# Side-chain swaps in a nanobody against TM_1000

The surface that this nanobody covers on TM_1000, a UPF0332 protein from Thermotoga maritima, is mostly helical, with one short loop. Many of its side chains are charged, and among them lies a patch of nonpolar residues.

Target sequence: MNEKEKIIEYWRRRARECLDDAKLLLKNERLHSAVNRIYYALFYQVSALLLAKGLSFSKHSGVLAAFNREFVKTGKVNKELGKFYNRMFEHRKTGDYGELVEFEEENVKDWIRKAEGFLDAIEKLIEDLKRA

Starting nanobody sequence: QVQLVESGGGMVQPGGSLRLSCAASGFDLQFYTMSWVRRAPGKGPEWVSVIEGLAGKISYADSVEGRFTISRDNAKNTLYLQMNSLKPEDTALYYCARMRYYFGRYYIDYWGQGTQVTVSS

Modelled complex:
């Protein structure tokens, strides 16, 4: 396994760990922290995907822009998955900048379920790109 | 709560058609890979068709390709299997399944109760 593949595998592992953390945080009623972890689960998985195409970025907005440009606008990723990443990106920003946003437990549960499917779908796409 | 409820099974003569439905609840099915699996009398489970949650890549078992069509209606959160040119060997209990893709492997994490399809003269 070359160095790029090792980094991709590390980020995919981090993505799953972040989602597990979000589930634990939800169980302990730490909704803002759970939302943060959901976003990072997606971020690590998308970063792994972009690196599989030889792309990497120092800023979160760069990752978002590249994901939308390379995968969502091209139809390689379902538009609803793209909308979900954008939404979680905005929720993370809102929470980080101290804006008064209250998250509901049912919404966080729904987002965790969507994130499970998101991580699975992106992982499959990473594997498909490696074979191409 | 994740639930998958199949319907649309029945008795049909060889050459006939049926459309199976799978109503999903507790999750958004377009985020997941979904599949139809069947179990014929005295045999183990056999995958029939898969639709991936990304761009909707679709795969069929060789035995049904050209005769069966998998589809989904995301607004209704429902998966379908259109079965044409049915043969006696298509007789089976048909299950809707939600799949996970995790560390390079697919596996099924939720099954429906199944709907019976019987093809006989």

Structures and the effects of each swap are inferred from computational predictions, not measured. Residues are numbered sequentially along each chain, not by an antibody scheme.

At the start, all three binding loops meet the target. In CDR1, Phe31 rests against target Glu80, Leu81, Phe84 and Lys114. In CDR2, Leu54 touches target Val77, Ala121 and Leu125. In CDR3, Arg100 forms a salt bridge with target Asp120. Each step alters the parent sequence, meaning the best design so far.

## Step 1: glycine 26 to glutamine

Next to the parent sequence, this variant is predicted to bind about equally well. Binder Gly26 hydrogen-bonds to target Arg113 through its backbone, and glutamine keeps that bond while adding one from its side chain. Elsewhere, backbone bonds to target Asn78 appear, while a salt bridge to target Lys124 and a bond to target Glu123 disappear. Gains and losses may cancel, and the swap is not kept.

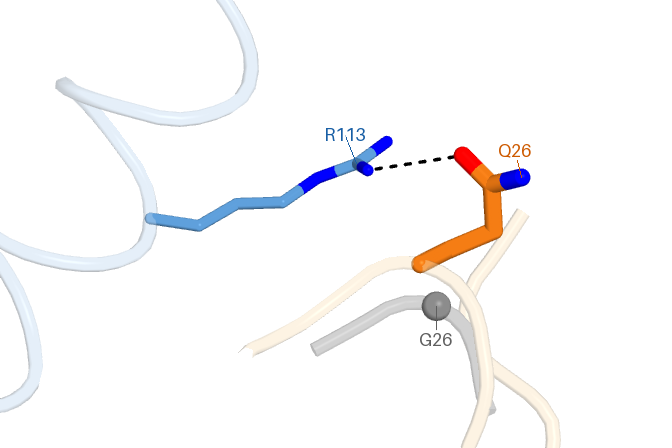
Glycine 26 to glutamine beside target Arg113, with the old residue in gray, the new in orange and the target in blue. Here and below, any dashes link polar atoms that lie close in one sampled model; some don't hold up in repeat predictions, and the text doesn't count them.

## Step 2: tyrosine 101 to lysine

This swap in CDR3 strongly disfavors predicted binding. Binder Tyr101 lies against target Asp120, Glu123, Lys124 and Glu127, and its backbone bonds to target Arg16 and Asp120. Lysine might seem to suit such acidic neighbors, yet the variant cannot be placed reliably on the target. The ring's broad surface probably matters more than complementary charge, and tyrosine stays.

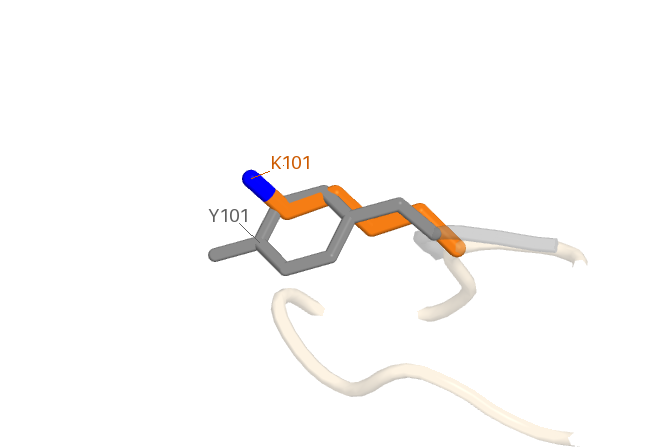
Tyrosine 101 to lysine, with the old binder laid onto the new pose and no target residue near enough to draw.

## Step 3: tyrosine 101 to arginine

The computed verdict on this swap is much weaker binding. Arginine offers a flat, charged group, but again no trustworthy binding arrangement emerges. Its flexible chain seems a poor substitute for an aromatic ring lying along the target helix. The parent sequence stands.

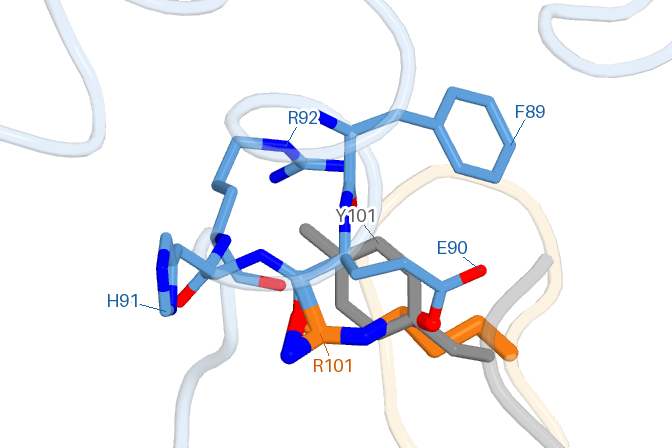
Tyrosine 101 to arginine, with the old binder laid onto the new pose, near target Phe89, Glu90, His91 and Arg92.

## Step 4: tyrosine 102 to arginine

The modelled grip on the target tightens. Binder Tyr102 leans on target Arg16, and arginine keeps that contact despite bringing two positive charges together. The backbones of binder Gly53 and Leu54 gain hydrogen bonds to target Asn78, while binder Gly104 loses its bond to target Glu123. The CDR2 bonds may help, but they also appeared in step 1, so the contacts do not clearly explain the gain. Arg102 is carried forward.

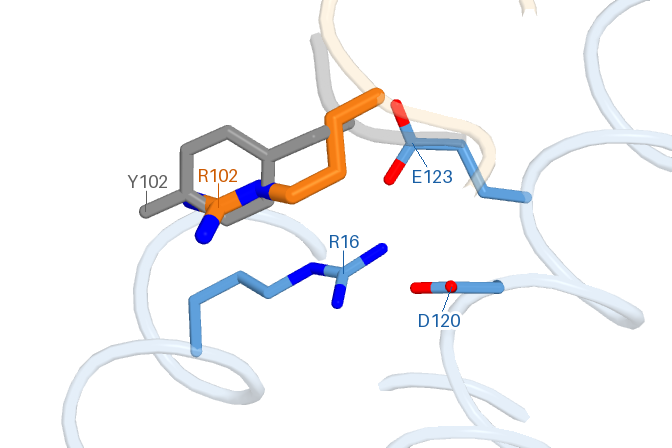
Tyrosine 102 to arginine, with target Arg16, Asp120 and Glu123.

## Step 5: tyrosine 32 to glutamine and arginine 100 to lysine

With both swaps, the predicted interface is far worse than that of the parent sequence. Binder Tyr32 covers target Gly117 and hydrogen-bonds to target Glu116 and the Arg113 backbone, while binder Arg100 pairs with target Asp120. The variant's position is too uncertain to read new contacts, and this step alone cannot apportion the loss. Neither swap is kept.

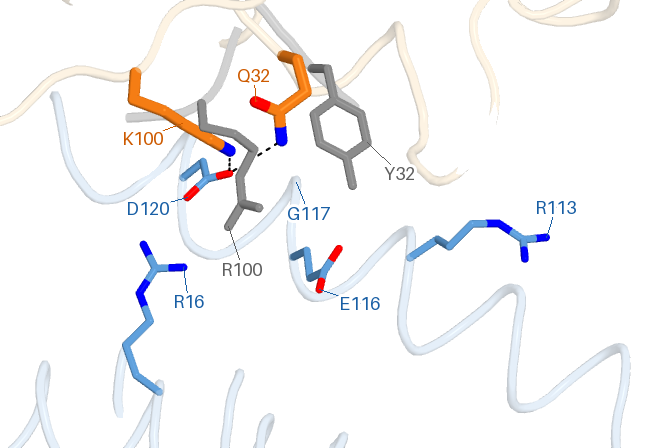
Tyrosine 32 to glutamine and arginine 100 to lysine, with target Arg16, Arg113, Glu116, Gly117 and Asp120.

## Step 6: tyrosine 32 to glutamine

Against the parent sequence, this variant loses heavily on predicted affinity. Glutamine only grazes target Arg113, Glu116 and Gly117, and a new salt bridge from binder Asp28 to target Lys114 does not compensate. Glycine leaves a helix surface open for a flat ring, so losing that fit is a plausible cause. This swap, which is dropped, could by itself account for step 5.

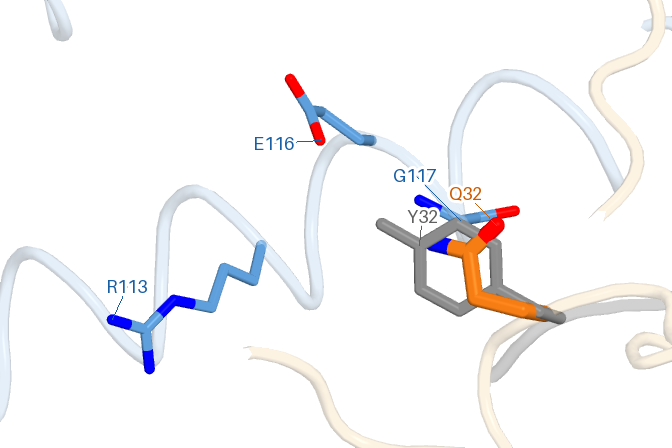
Tyrosine 32 to glutamine, facing target Arg113, Glu116 and Gly117.

## Step 7: tyrosine 32 to asparagine

This variant is expected to bind less well than the parent sequence. The short amide scarcely reaches target Gly117 and makes neither of the tyrosine's hydrogen bonds, and binder Asp28 loses contact with target Lys114. Like glutamine, asparagine apparently cannot cover the surface that the ring does. Tyrosine remains.

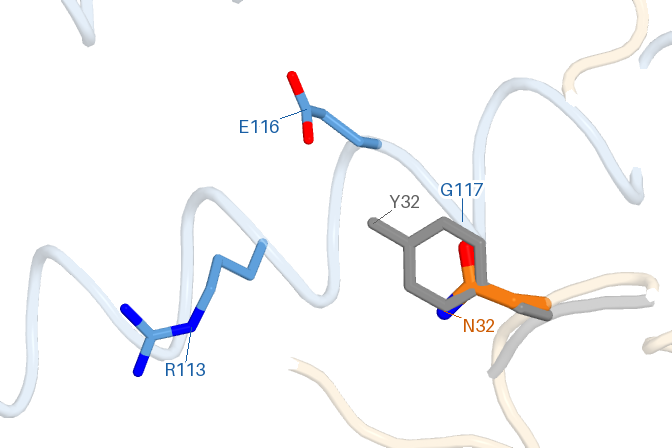
Tyrosine 32 to asparagine, facing target Arg113, Glu116 and Gly117.

## Step 8: glutamine 30 to glycine

This CDR1 swap has a roughly neutral influence on computed binding. Binder Gln30 touches target Glu80, whereas glycine makes a backbone hydrogen bond to target Asn78. Binder Asp28 gains a salt bridge to target Lys114, but two pairs of like charges draw close and binder Tyr32 loses its bond to target Glu116. The glutamine side chain appears dispensable, though the parent sequence is unchanged.

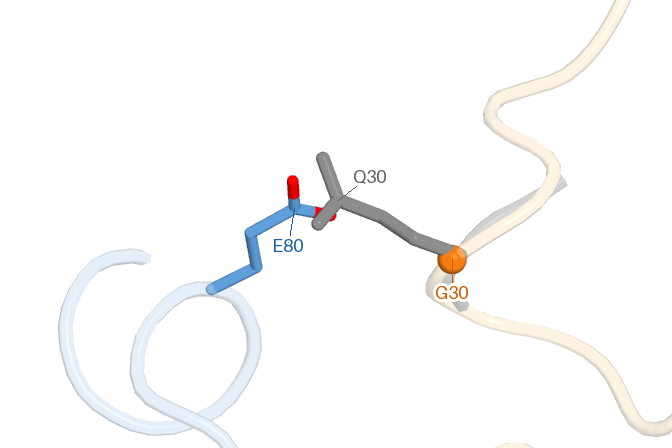
Glutamine 30 to glycine, beside target Glu80.

## Step 9: tyrosine 101 to arginine, with Arg102 present

The verdict in this background is a large fall in predicted binding. Binder Tyr101 rests on target Glu123, Lys124 and Glu127, and with arginine in its place no dependable complex is found. As in steps 2 and 3, positive charge seems unable to replace the ring, which is retained.

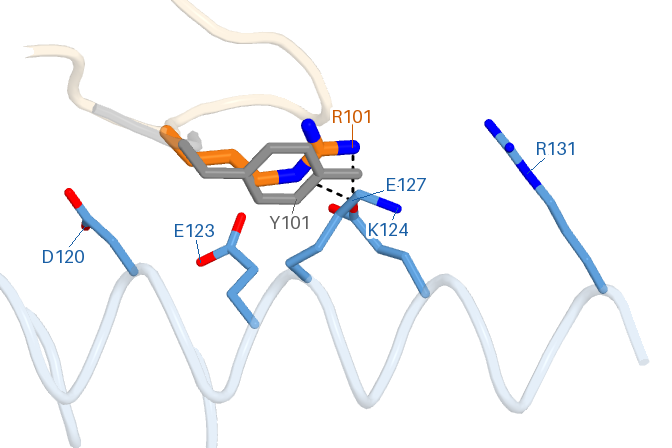
Tyrosine 101 to arginine, with target Asp120, Glu123, Lys124, Glu127 and Arg131.

## Step 10: glycine 53 to serine and alanine 55 to asparagine

The predicted grip tightens greatly with this pair. Binder Ser53 keeps the backbone bond that glycine makes to target Asn78. Binder Asn55, like alanine, only skims target Gly75 and Lys76, and now brushes Asn78 too. These small changes do not explain the gain. The pair may steady CDR2, but neither swap can be credited alone. Both enter the parent sequence.

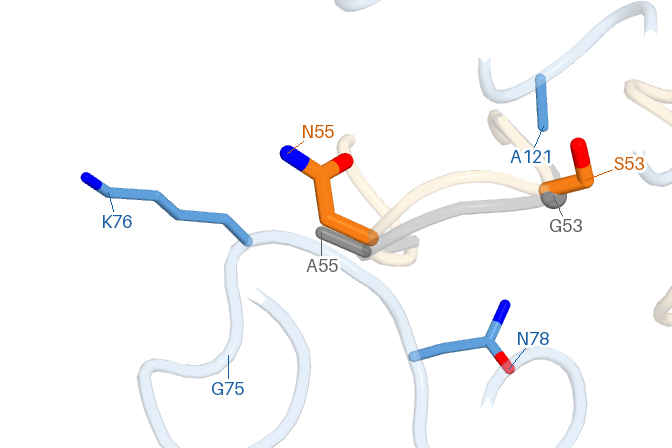
Glycine 53 to serine and alanine 55 to asparagine, with target Gly75, Lys76, Asn78 and Ala121.

## Step 11: leucine 54 to valine

The modelled interface is likely better than that of the parent sequence. Like leucine, valine sits against target Val77, Ala121 and Leu125 and bonds backbone to backbone with target Asn78, though a second bond to that residue is lost. Binder Glu52 gains a salt bridge to target Lys124 while nearing the like charge of target Asp128. The compact, branched side chain may fit this nonpolar patch more comfortably, and Val54 is kept.

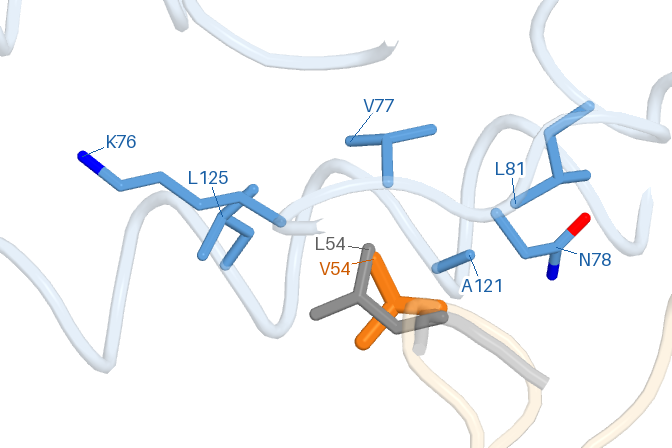
Leucine 54 to valine, among target Val77, Asn78, Ala121 and Leu125.

## Step 12: serine 53 to leucine

Against the parent sequence, this variant loses on expected affinity. Leucine keeps the backbone bond to target Asn78 and adds contacts with target Leu81, Gly117 and Ala121. However, binder Val54 parts from target Val77, and binder Glu52 loses its salt bridge. The extra bulk probably displaces its neighbors, showing why more contacts at one position need not help the whole. Ser53 stays.

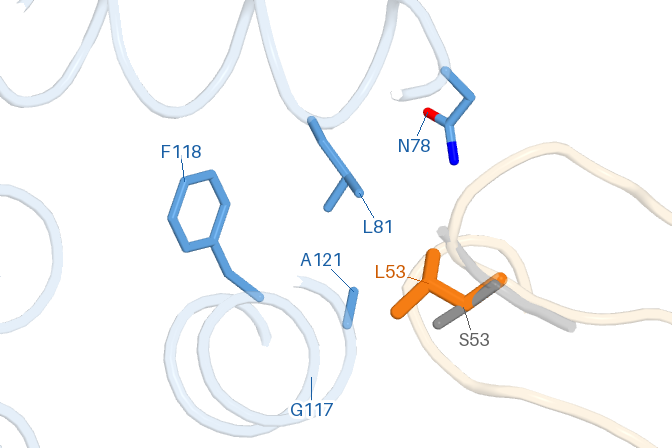
Serine 53 to leucine, with target Asn78, Leu81, Gly117, Phe118 and Ala121.

## Step 13: tyrosine 32 to phenylalanine

Next to the parent sequence, this variant is predicted to bind slightly better. Removing the hydroxyl costs the hydrogen bond to the target's Arg113 backbone, but the ring still covers target Glu116 and Gly117. Binder Arg100 gains a salt bridge to target Glu116 as binder Glu52 loses its own to target Lys124. Together with steps 6 and 7, this suggests that the ring is what counts. Phe32 is carried forward.

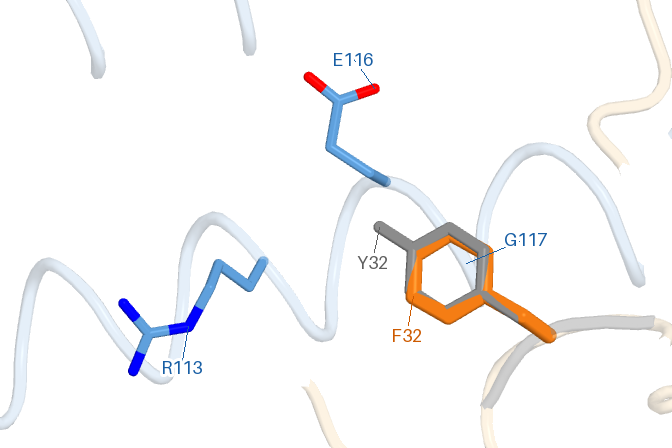
Tyrosine 32 to phenylalanine, facing target Arg113, Glu116 and Gly117.

## Step 14: glutamate 52 to asparagine

This CDR2 swap has little influence on predicted binding. Binder Glu52 sits near the like charge of target Asp128, and asparagine removes that pairing without making a lasting contact. Binder Val54 trades target Val77 for Lys124, binder Ser53 loses its bond to target Asn78, and binder Arg100 loses its bridge to target Glu116. These losses may offset any relief from repulsion, and the swap is not kept.

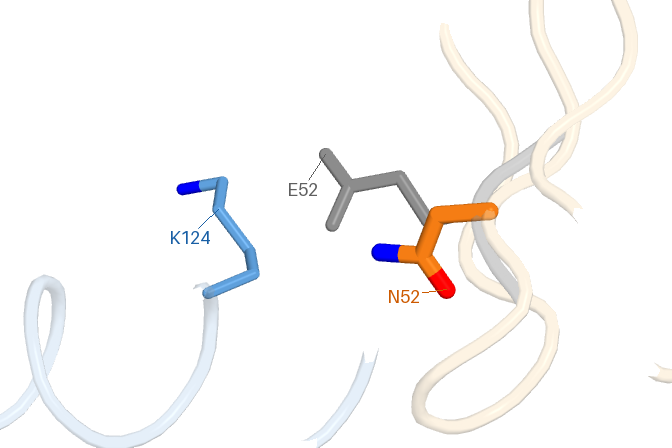
Glutamate 52 to asparagine, near target Lys124.

## The resulting design

The best design carries tyrosine 32 to phenylalanine, glycine 53 to serine, leucine 54 to valine, alanine 55 to asparagine and tyrosine 102 to arginine. It is predicted to bind far better than the start, with a confidently modelled interface.

Final sequence: QVQLVESGGGMVQPGGSLRLSCAASGFDLQFFTMSWVRRAPGKGPEWVSVIESVNGKISYADSVEGRFTISRDNAKNTLYLQMNSLKPEDTALYYCARMRYRFGRYYIDYWGQGTQVTVSS

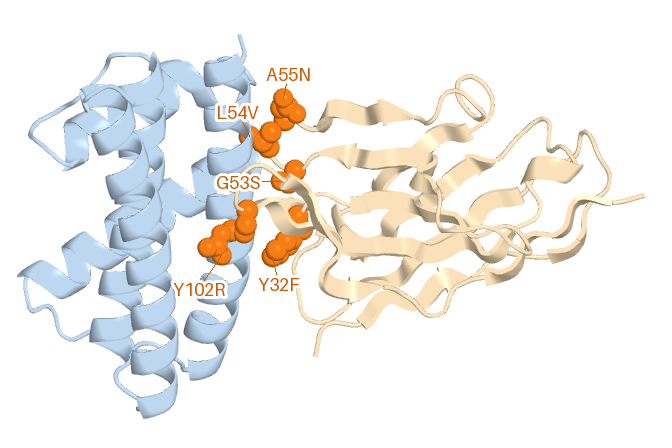
The final complex, with the target in pale blue, the binder in pale orange and the changed side chains as orange spheres.

## What this target wants from a binder

The predictions favor aromatic rings at binder positions 32 and 101: phenylalanine or tyrosine over target Glu116 and Gly117, and tyrosine along target Glu123, Lys124 and Glu127. Arginine is preferred to tyrosine at binder position 102. Binder Phe31 and Arg100 supply further packing and salt bridges, though neither is varied alone.

In CDR2, the predictions favor Ser53 and Asn55 as a pair, with Val54 on the nonpolar patch and backbone bonds to target Asn78. The swaps tried at binder positions 26, 30 and 52 matter little. The choices to avoid, by the same predictions, are amides at position 32, lysine or arginine at 101, and the bulk of leucine at 53.